The site on this bacterial YhcH/YjgK/YiaL family protein posed a problem of mixed chemistry. Acidic and basic side chains lay among aromatic and aliphatic ones, on a surface assembled from loops, strands and a short helical turn. A binder had to cover the greasy patches without stranding a charge or leaving a buried polar group unpaired. The candidate was a 63-residue minibinder.

Target sequence: MIYDSLVNFCDYLCLHPHFKSVHAFIKENNMAAMAEGKYEVNNQGAFVLISEYNTKEISEGFIECHRKYIDIQILLEGRERIGICNILECKEYPYDPDKDLQKLAGEVSFIKMAPEHFVIFFPRDGHMTQIKCGDFPEKVRKVVFKVPILSLTS

Starting binder sequence: MTFYKFILEGKTLYLADDDDAEKKFKNNKPSAVVLEETEDSYIVTYKLKEYEIPKENAEEVEQ

Co-folded model of the target and the binder:
Amino acid sequence: MIYDSLVNFCDYLCLHPHFKSVHAFIKENNMAAMAEGKYEVNNQGAFVLISEYNTKEISEGFIECHRKYIDIQILLEGRERIGICNILECKEYPYDPDKDLQKLAGEVSFIKMAPEHFVIFFPRDGHMTQIKCGDFPEKVRKVVFKVPILSLTS
Amino acid sequence: MTFYKFILEGKTLYLADDDDAEKKFKNNKPSAVVLEETEDSYIVTYKLKEYEIPKENAEEVEQ
């Protein structure tokens, strides 16, 4: 898992061939003005989801991970806490291949996420998102880039 | 999509039988997240603890 300021995103481009496409998309688009939805990032399967929600109680949270994609998440508005863990330390529940989603149970450590920052979740990074920071829910506008994993057989 | 209610430690909680139904419902009711559905039960997480909820103890909620 990587958490850093957006101004430093270029330092991580060597980690995946499609991270250059993500960086270009961030620089070339006013994401704050884009409607909620799904957008293509490149012609090689990278895409981005823009969504809006209110943060929730930790009691309603769950841990998830993804097998087909790497997540790069950016908050455009609001704040949330994100619980993090290594999936090897969690109890695994059935994987949904249609949603690329596996739910997990276990202990997490929390980080606070705010605008002008990004987080990268690799398939081994269990994460519990959308958790409120303060006493009350707050509106969050989030960007989630989905970058296909590198094939182990290629 | 179907919503159910059940009692856990003297409190009424809710669950949905899929993730999309959960998003539609969760803002109004205290809810547990379904981790797995077995033949006879829902395995849920609530307050970071796992519970097995027999389907016979889950009552369908009319919308």

Every structure and binding outcome described here was computed, and none was measured in an experiment.

In the starting model, binder residues V33 to E36 ran along target F62, Y93, P94 and K103. Binder Y46, K47 and L48 met target I58, S59 and M128, while binder D19 and E50 formed salt bridges with target lysines. This design was the first lead, and each trial was compared with the current lead. All mutations were in the binder.

## Trial 1: P30N, V33D, K47H

Together, P30N, V33D and K47H were predicted to destabilize the complex severely. V33 had packed against target F62 and K103, K47 had made a backbone hydrogen bond with target S59, and P30 had only grazed target E60. The variant could not be placed reliably. Burying aspartate beside an aromatic ring is costly, but any of the mutations might have been responsible.

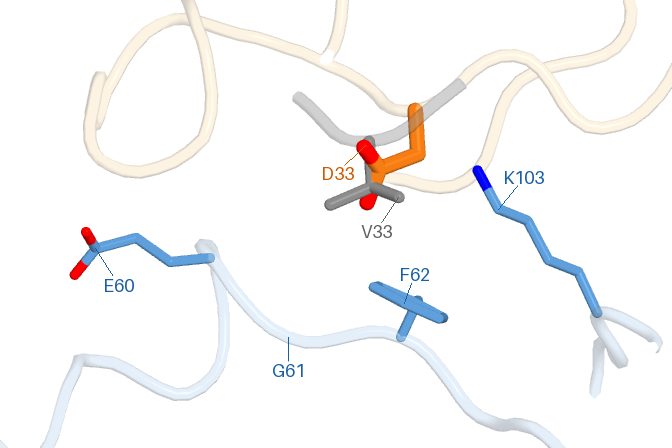
V33D is shown near target E60, G61, F62 and K103, with the old side chain gray, the new one orange and target residues blue. Each close-up shows one of several predicted models, with close polar atoms joined by dashes; the text counts only contacts that most of the models share.

## Trial 2: V34I, I43T, Y46M

With V34I, I43T and Y46M, predicted affinity was much lower. V34 had hydrogen-bonded through its backbone to target K103, while I43 and Y46 had rested on target Y93 and S59, respectively. No trustworthy pose emerged. Threonine offers an aromatic ring less nonpolar surface than isoleucine does, which may have contributed.

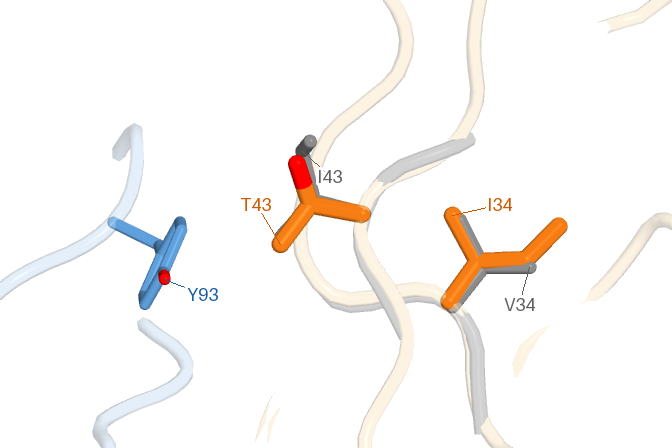
V34I and I43T are shown with target Y93.

## Trial 3: D18E

D18E was predicted to boost binding, and the variant became the current lead. In the first helix, D18 had made no lasting contact. E18 formed salt bridges with target K99 and K103 and packed against them, F62 and L101. The charge was unchanged, so the extra methylene probably supplied the necessary reach.

Binder T45 also gained packing on target F62. These gains apparently outweighed the nearness of the like-charged target D96 and the loss of binder D19's salt bridge with target K103.

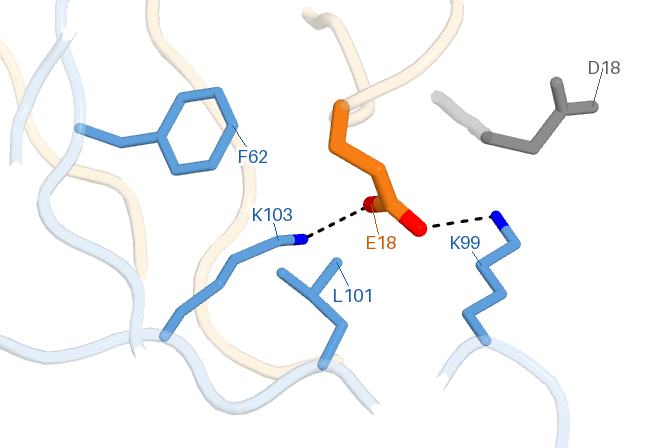
D18E is shown with target F62, K99, L101 and K103, with the old binder laid onto the new pose.

## Trial 4: L35K

The single mutation L35K was predicted to diminish binding sharply. L35, on the third strand, had packed against target Y93 and K103, and without it the model found no convincing complex. Lysine probably fitted poorly because it replaced a branched nonpolar group and brought positive charge next to a target lysine.

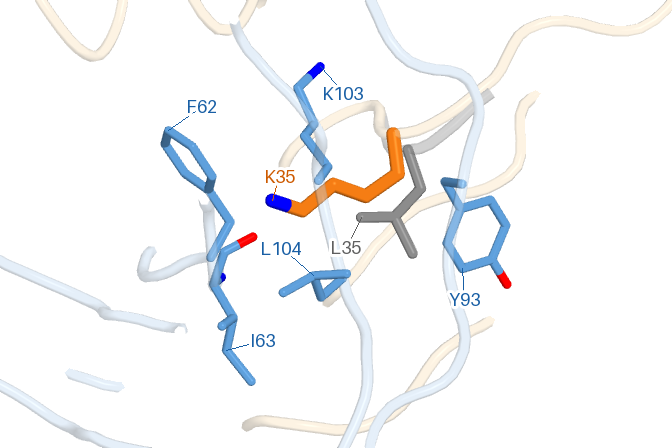
L35K is shown near target F62, Y93 and K103, with the variant laid onto the earlier pose.

## Trial 5: E22Y, V33H, L35W

Predicted affinity fell steeply with E22Y, V33H and L35W. E22 had only brushed target Q130, but V33 and L35 had covered target F62, Y93 and K103. Rings may have been too bulky for those strand positions, although the uncertain pose left that idea untested.

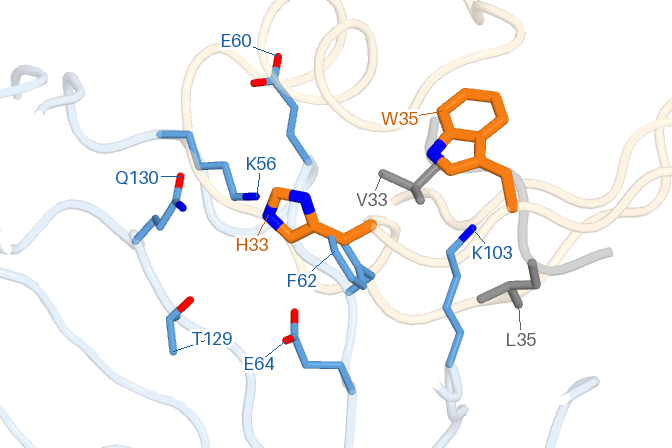
L35W and V33H are shown near target E60, F62, E64 and K103, with the variant laid onto the earlier pose.

## Trial 6: F25R, E36R, K47R

F25R, E36R and K47R were predicted to destabilize the complex greatly. Binder F25 had lain against target N54, binder E36 against target Y93 and P94, and binder K47 against target S59. The variant had no dependable binding geometry. Added positive charge near a lysine-rich surface was one possible cause, and lost packing was another.

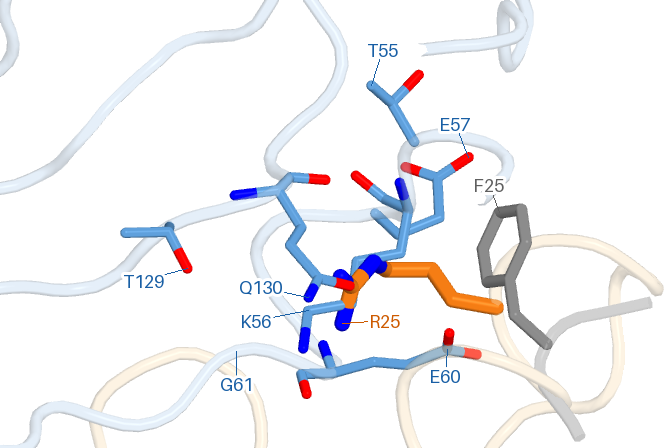
F25R is shown near target K56, E57, E60 and Q130, with the variant laid onto the earlier pose.

## Trial 7: A21Y

A21Y left predicted affinity essentially unchanged, so the current lead was retained. A21, in the first helix, had made glancing contact with target K56 and F62. The tyrosine packed on K56, but that modest addition brought no clear advantage.

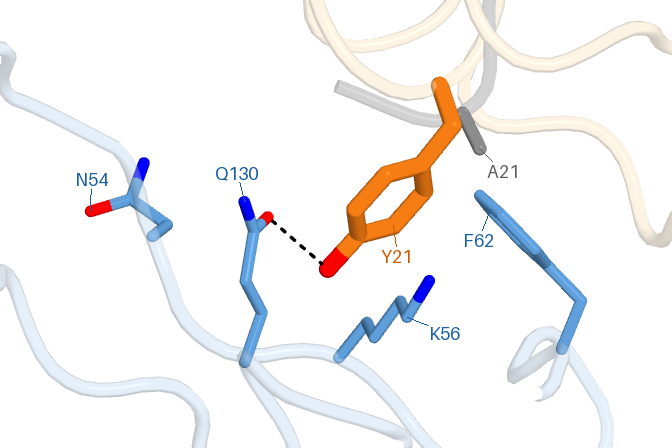
A21Y is shown with target N54, K56, F62 and Q130.

## Trial 8: A21Y, E22K, A58V

The combination of A21Y, E22K and A58V was predicted to stabilize the complex greatly, and it became the current lead. This time Y21 packed against target K56, E60, G61, F62 and Q130. It also hydrogen-bonded through its backbone to target K56 and through its hydroxyl to the backbone of target T129.

K22 formed a salt bridge with target E64, where the old glutamate had merely grazed Q130. The unmutated binder K24 gained salt bridges with target E36 and E52. Position 58 made no steady contact as either alanine or valine.

Since A21Y alone had been neutral, the gain required at least one of its companions. Plausibly, the charge reversal at position 22 drew the helix into a position where the tyrosine could settle, although a contribution from V58 was not excluded.

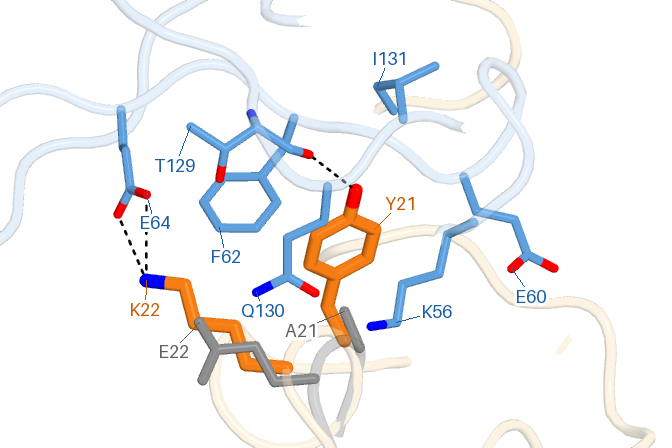
A21Y and E22K are shown with target K56, E60, F62, E64, T129 and Q130.

## Trial 9: K22N, K24Y, S31K

K22N, K24Y and S31K made predicted affinity far lower. Neither N22 nor Y24 held a steady contact, so the salt bridges to target E64, E36 and E52 disappeared, as did the backbone pairing of position 24 with target N54. K31 kept the serine's backbone hydrogen bond to target E60 but sat near the like-charged target K56. Binder Y21 also lost hold of target K56 and G61, suggesting that its fit depended on its neighbors.

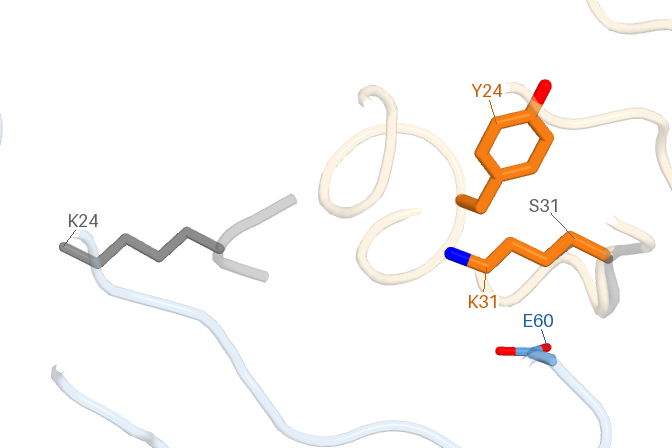
K24Y and S31K are shown with target E60, with the old binder laid onto the new pose.

## Trial 10: P30I

On its own, P30I was predicted to diminish binding drastically. P30 had scarcely reached target E60, yet its replacement left the complex without a credible pose. Direct contacts did not explain this. Proline restricts the backbone, so it may have held the loop before the third strand in a useful shape.

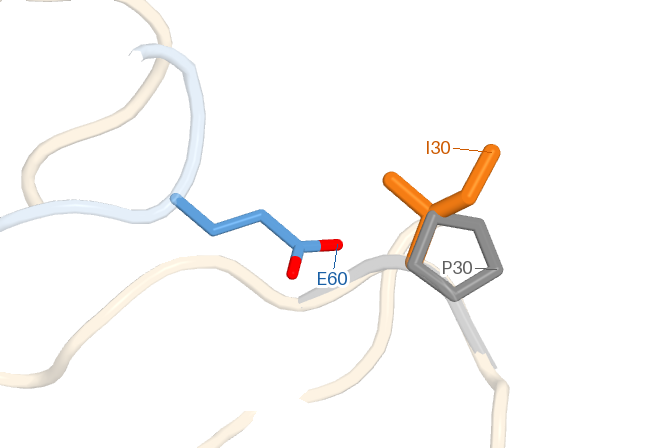
P30I is shown near target E60, with the variant laid onto the earlier pose.

## Trial 11: E18W, D19W, K23G

A large destabilization of the complex was predicted for E18W, D19W and K23G. The tryptophans removed the acidic partners of target K99 and K103. W19 packed on target F62, but W18 only skimmed it, and position 23 remained peripheral. The pose shifted, and binder Y21 lost its contacts with target K56 and E60. Aromatic bulk seemed a poor exchange for paired charges.

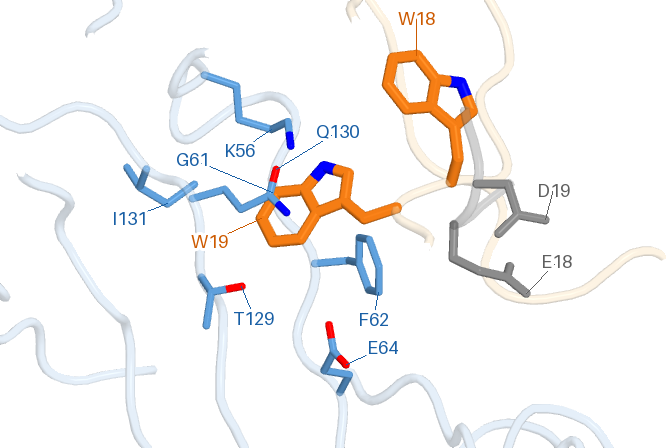
E18W and D19W are shown with target K56, G61, F62, E64 and Q130.

## Trial 12: Y21F, V33A, K47R

Predicted affinity was far lower after Y21F, V33A and K47R. Phenylalanine lacked the hydroxyl that had bonded to target T129, alanine offered less surface to target F62 and K103, and arginine altered the residue lying on target S59. With simultaneous mutations and an unresolved pose, the value of the hydroxyl could not be singled out.

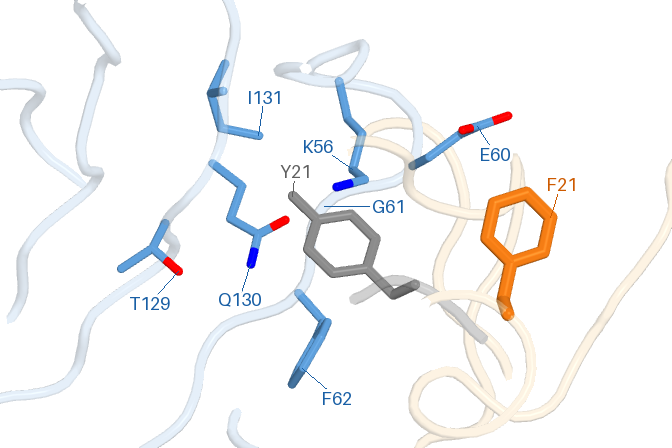
Y21F is shown near target K56, F62, T129 and Q130, with the variant laid onto the earlier pose.

## Trial 13: E36S

E36S was predicted to destabilize the complex substantially. Binder E36 had packed on target Y93 and P94, whereas serine reached only Y93. Glutamate's length may therefore have mattered here, since it had formed no salt bridge with the target. Farther away, binder K24 lost its salt bridge to target E52 and its backbone pairing with target N54, and binder Y21 left target Q130. The local change did not readily explain these distant losses.

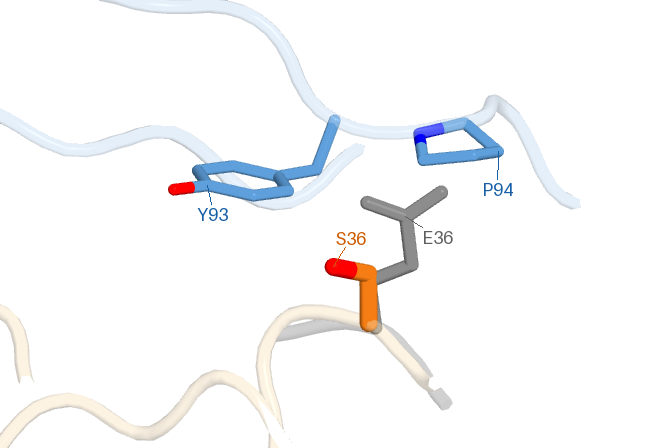
E36S is shown with target Y93 and P94.

## Trial 14: E18K, Y21W, K26I

E18K, Y21W and K26I were together predicted to diminish binding heavily. E18 had paired with target K99 and K103, so a lysine there would be expected to repel them. Tryptophan could not reproduce the hydroxyl bond to target T129, while K26 had been only marginally in touch with target P137. The model could not settle on a pose, and individual effects remained unknown.

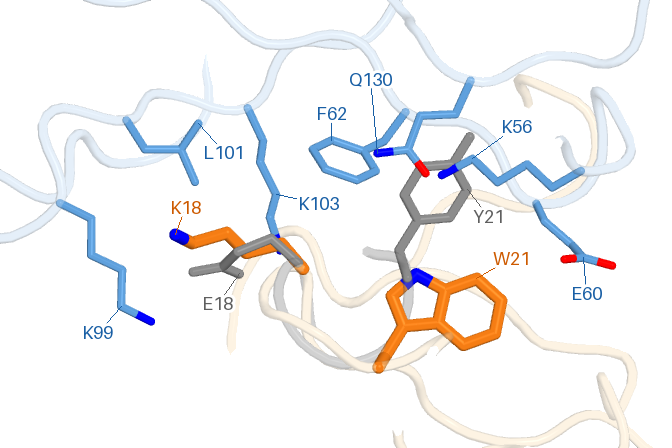
E18K and Y21W are shown with target K56, F62, K99, L101 and K103.

## Trial 15: P30Y, L35M, E50K

For P30Y, L35M and E50K, predicted affinity dropped a long way. Binder E50 had formed a salt bridge with target K91, hydrogen-bonded to target Y93 and packed on Y93 and A105. Reversing its charge probably disrupted that arrangement. However, no reliable complex was obtained, and the variant also replaced L35 and P30, each already sensitive to a single mutation.

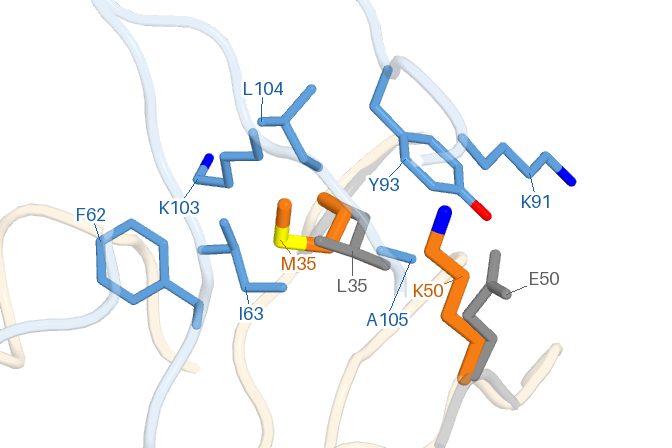
L35M and E50K are shown near target K91, Y93, K103 and A105, with the variant laid onto the earlier pose.

## Trial 16: Y21L

Y21L was predicted to diminish binding by a wide margin. Leucine still packed on target E60 and F62 but lost K56, G61, Q130 and the hydrogen bond to T129. Binder K24 also lost its backbone pairing with target N54, and binder T45 slipped off target F62. Hydrophobicity alone appeared insufficient, although the trial did not separate tyrosine's ring from its hydroxyl.

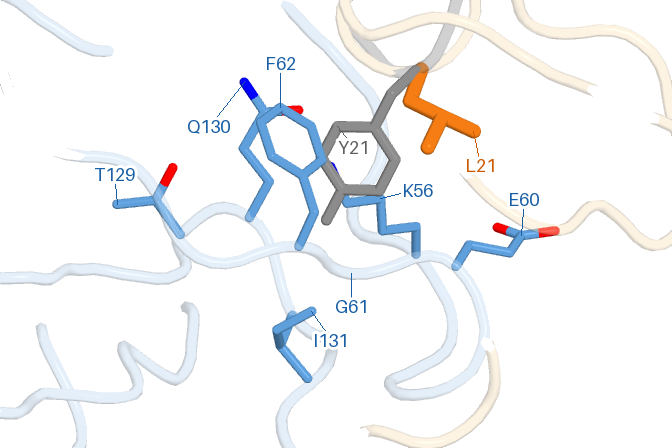
Y21L is shown with target K56, E60, G61, F62, T129 and Q130.

## Trial 17: K22Y

With K22Y, the complex was predicted to be much less stable. The salt bridge to target E64 vanished, and tyrosine found no lasting contact in its place. Binder K24 lost its salt bridges with target E36 and E52 too, and new packing of binder L48 on target I58 did not compensate. This supported the inference that K22 helped position the adjoining loop.

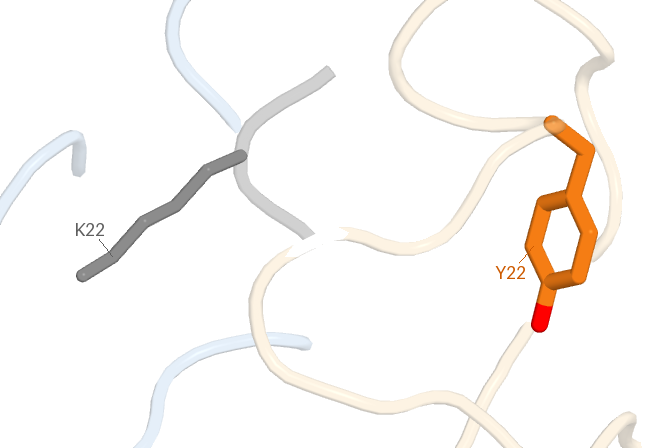
K22Y is shown with the old binder laid onto the new pose and no target residue close enough to be drawn.

## What the predictions favored

The best design overall came from trial 8 and carried D18E, A21Y, E22K and A58V. Its modelled interface was confident, and its predicted affinity was far higher than that of the starting design.

Final binder sequence: MTFYKFILEGKTLYLADEDDYKKKFKNNKPSAVVLEETEDSYIVTYKLKEYEIPKENVEEVEQ

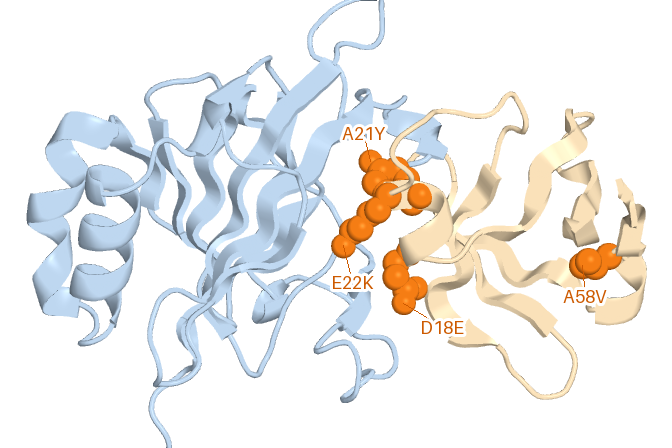
The whole final complex is shown with the target pale blue, the binder pale orange and the side chains that differ from the start as orange spheres.

The predictions favored a first helix and loop with charges matched to their local partners: glutamate at binder position 18, long enough to reach target K99 and K103, lysine at 22 for target E64, and lysine at 24 for target E36 and E52. Tyrosine at 21 supplied broad packing and a hydrogen bond to target T129, but showed a benefit only alongside the other mutations of trial 8.

On the strands, the models favored leucine at binder position 35 and glutamate at 36 against the target Y93 region, with proline at 30 in the preceding loop. Binder V33, I43, K47 and E50 also carried the interface, though they were mutated only in combinations. The predictions argued against placing positive charge beside target lysines, trading salt bridges for aromatic bulk, shortening the side chains at 21 or 36, and assuming that a residue with little target contact was free to change.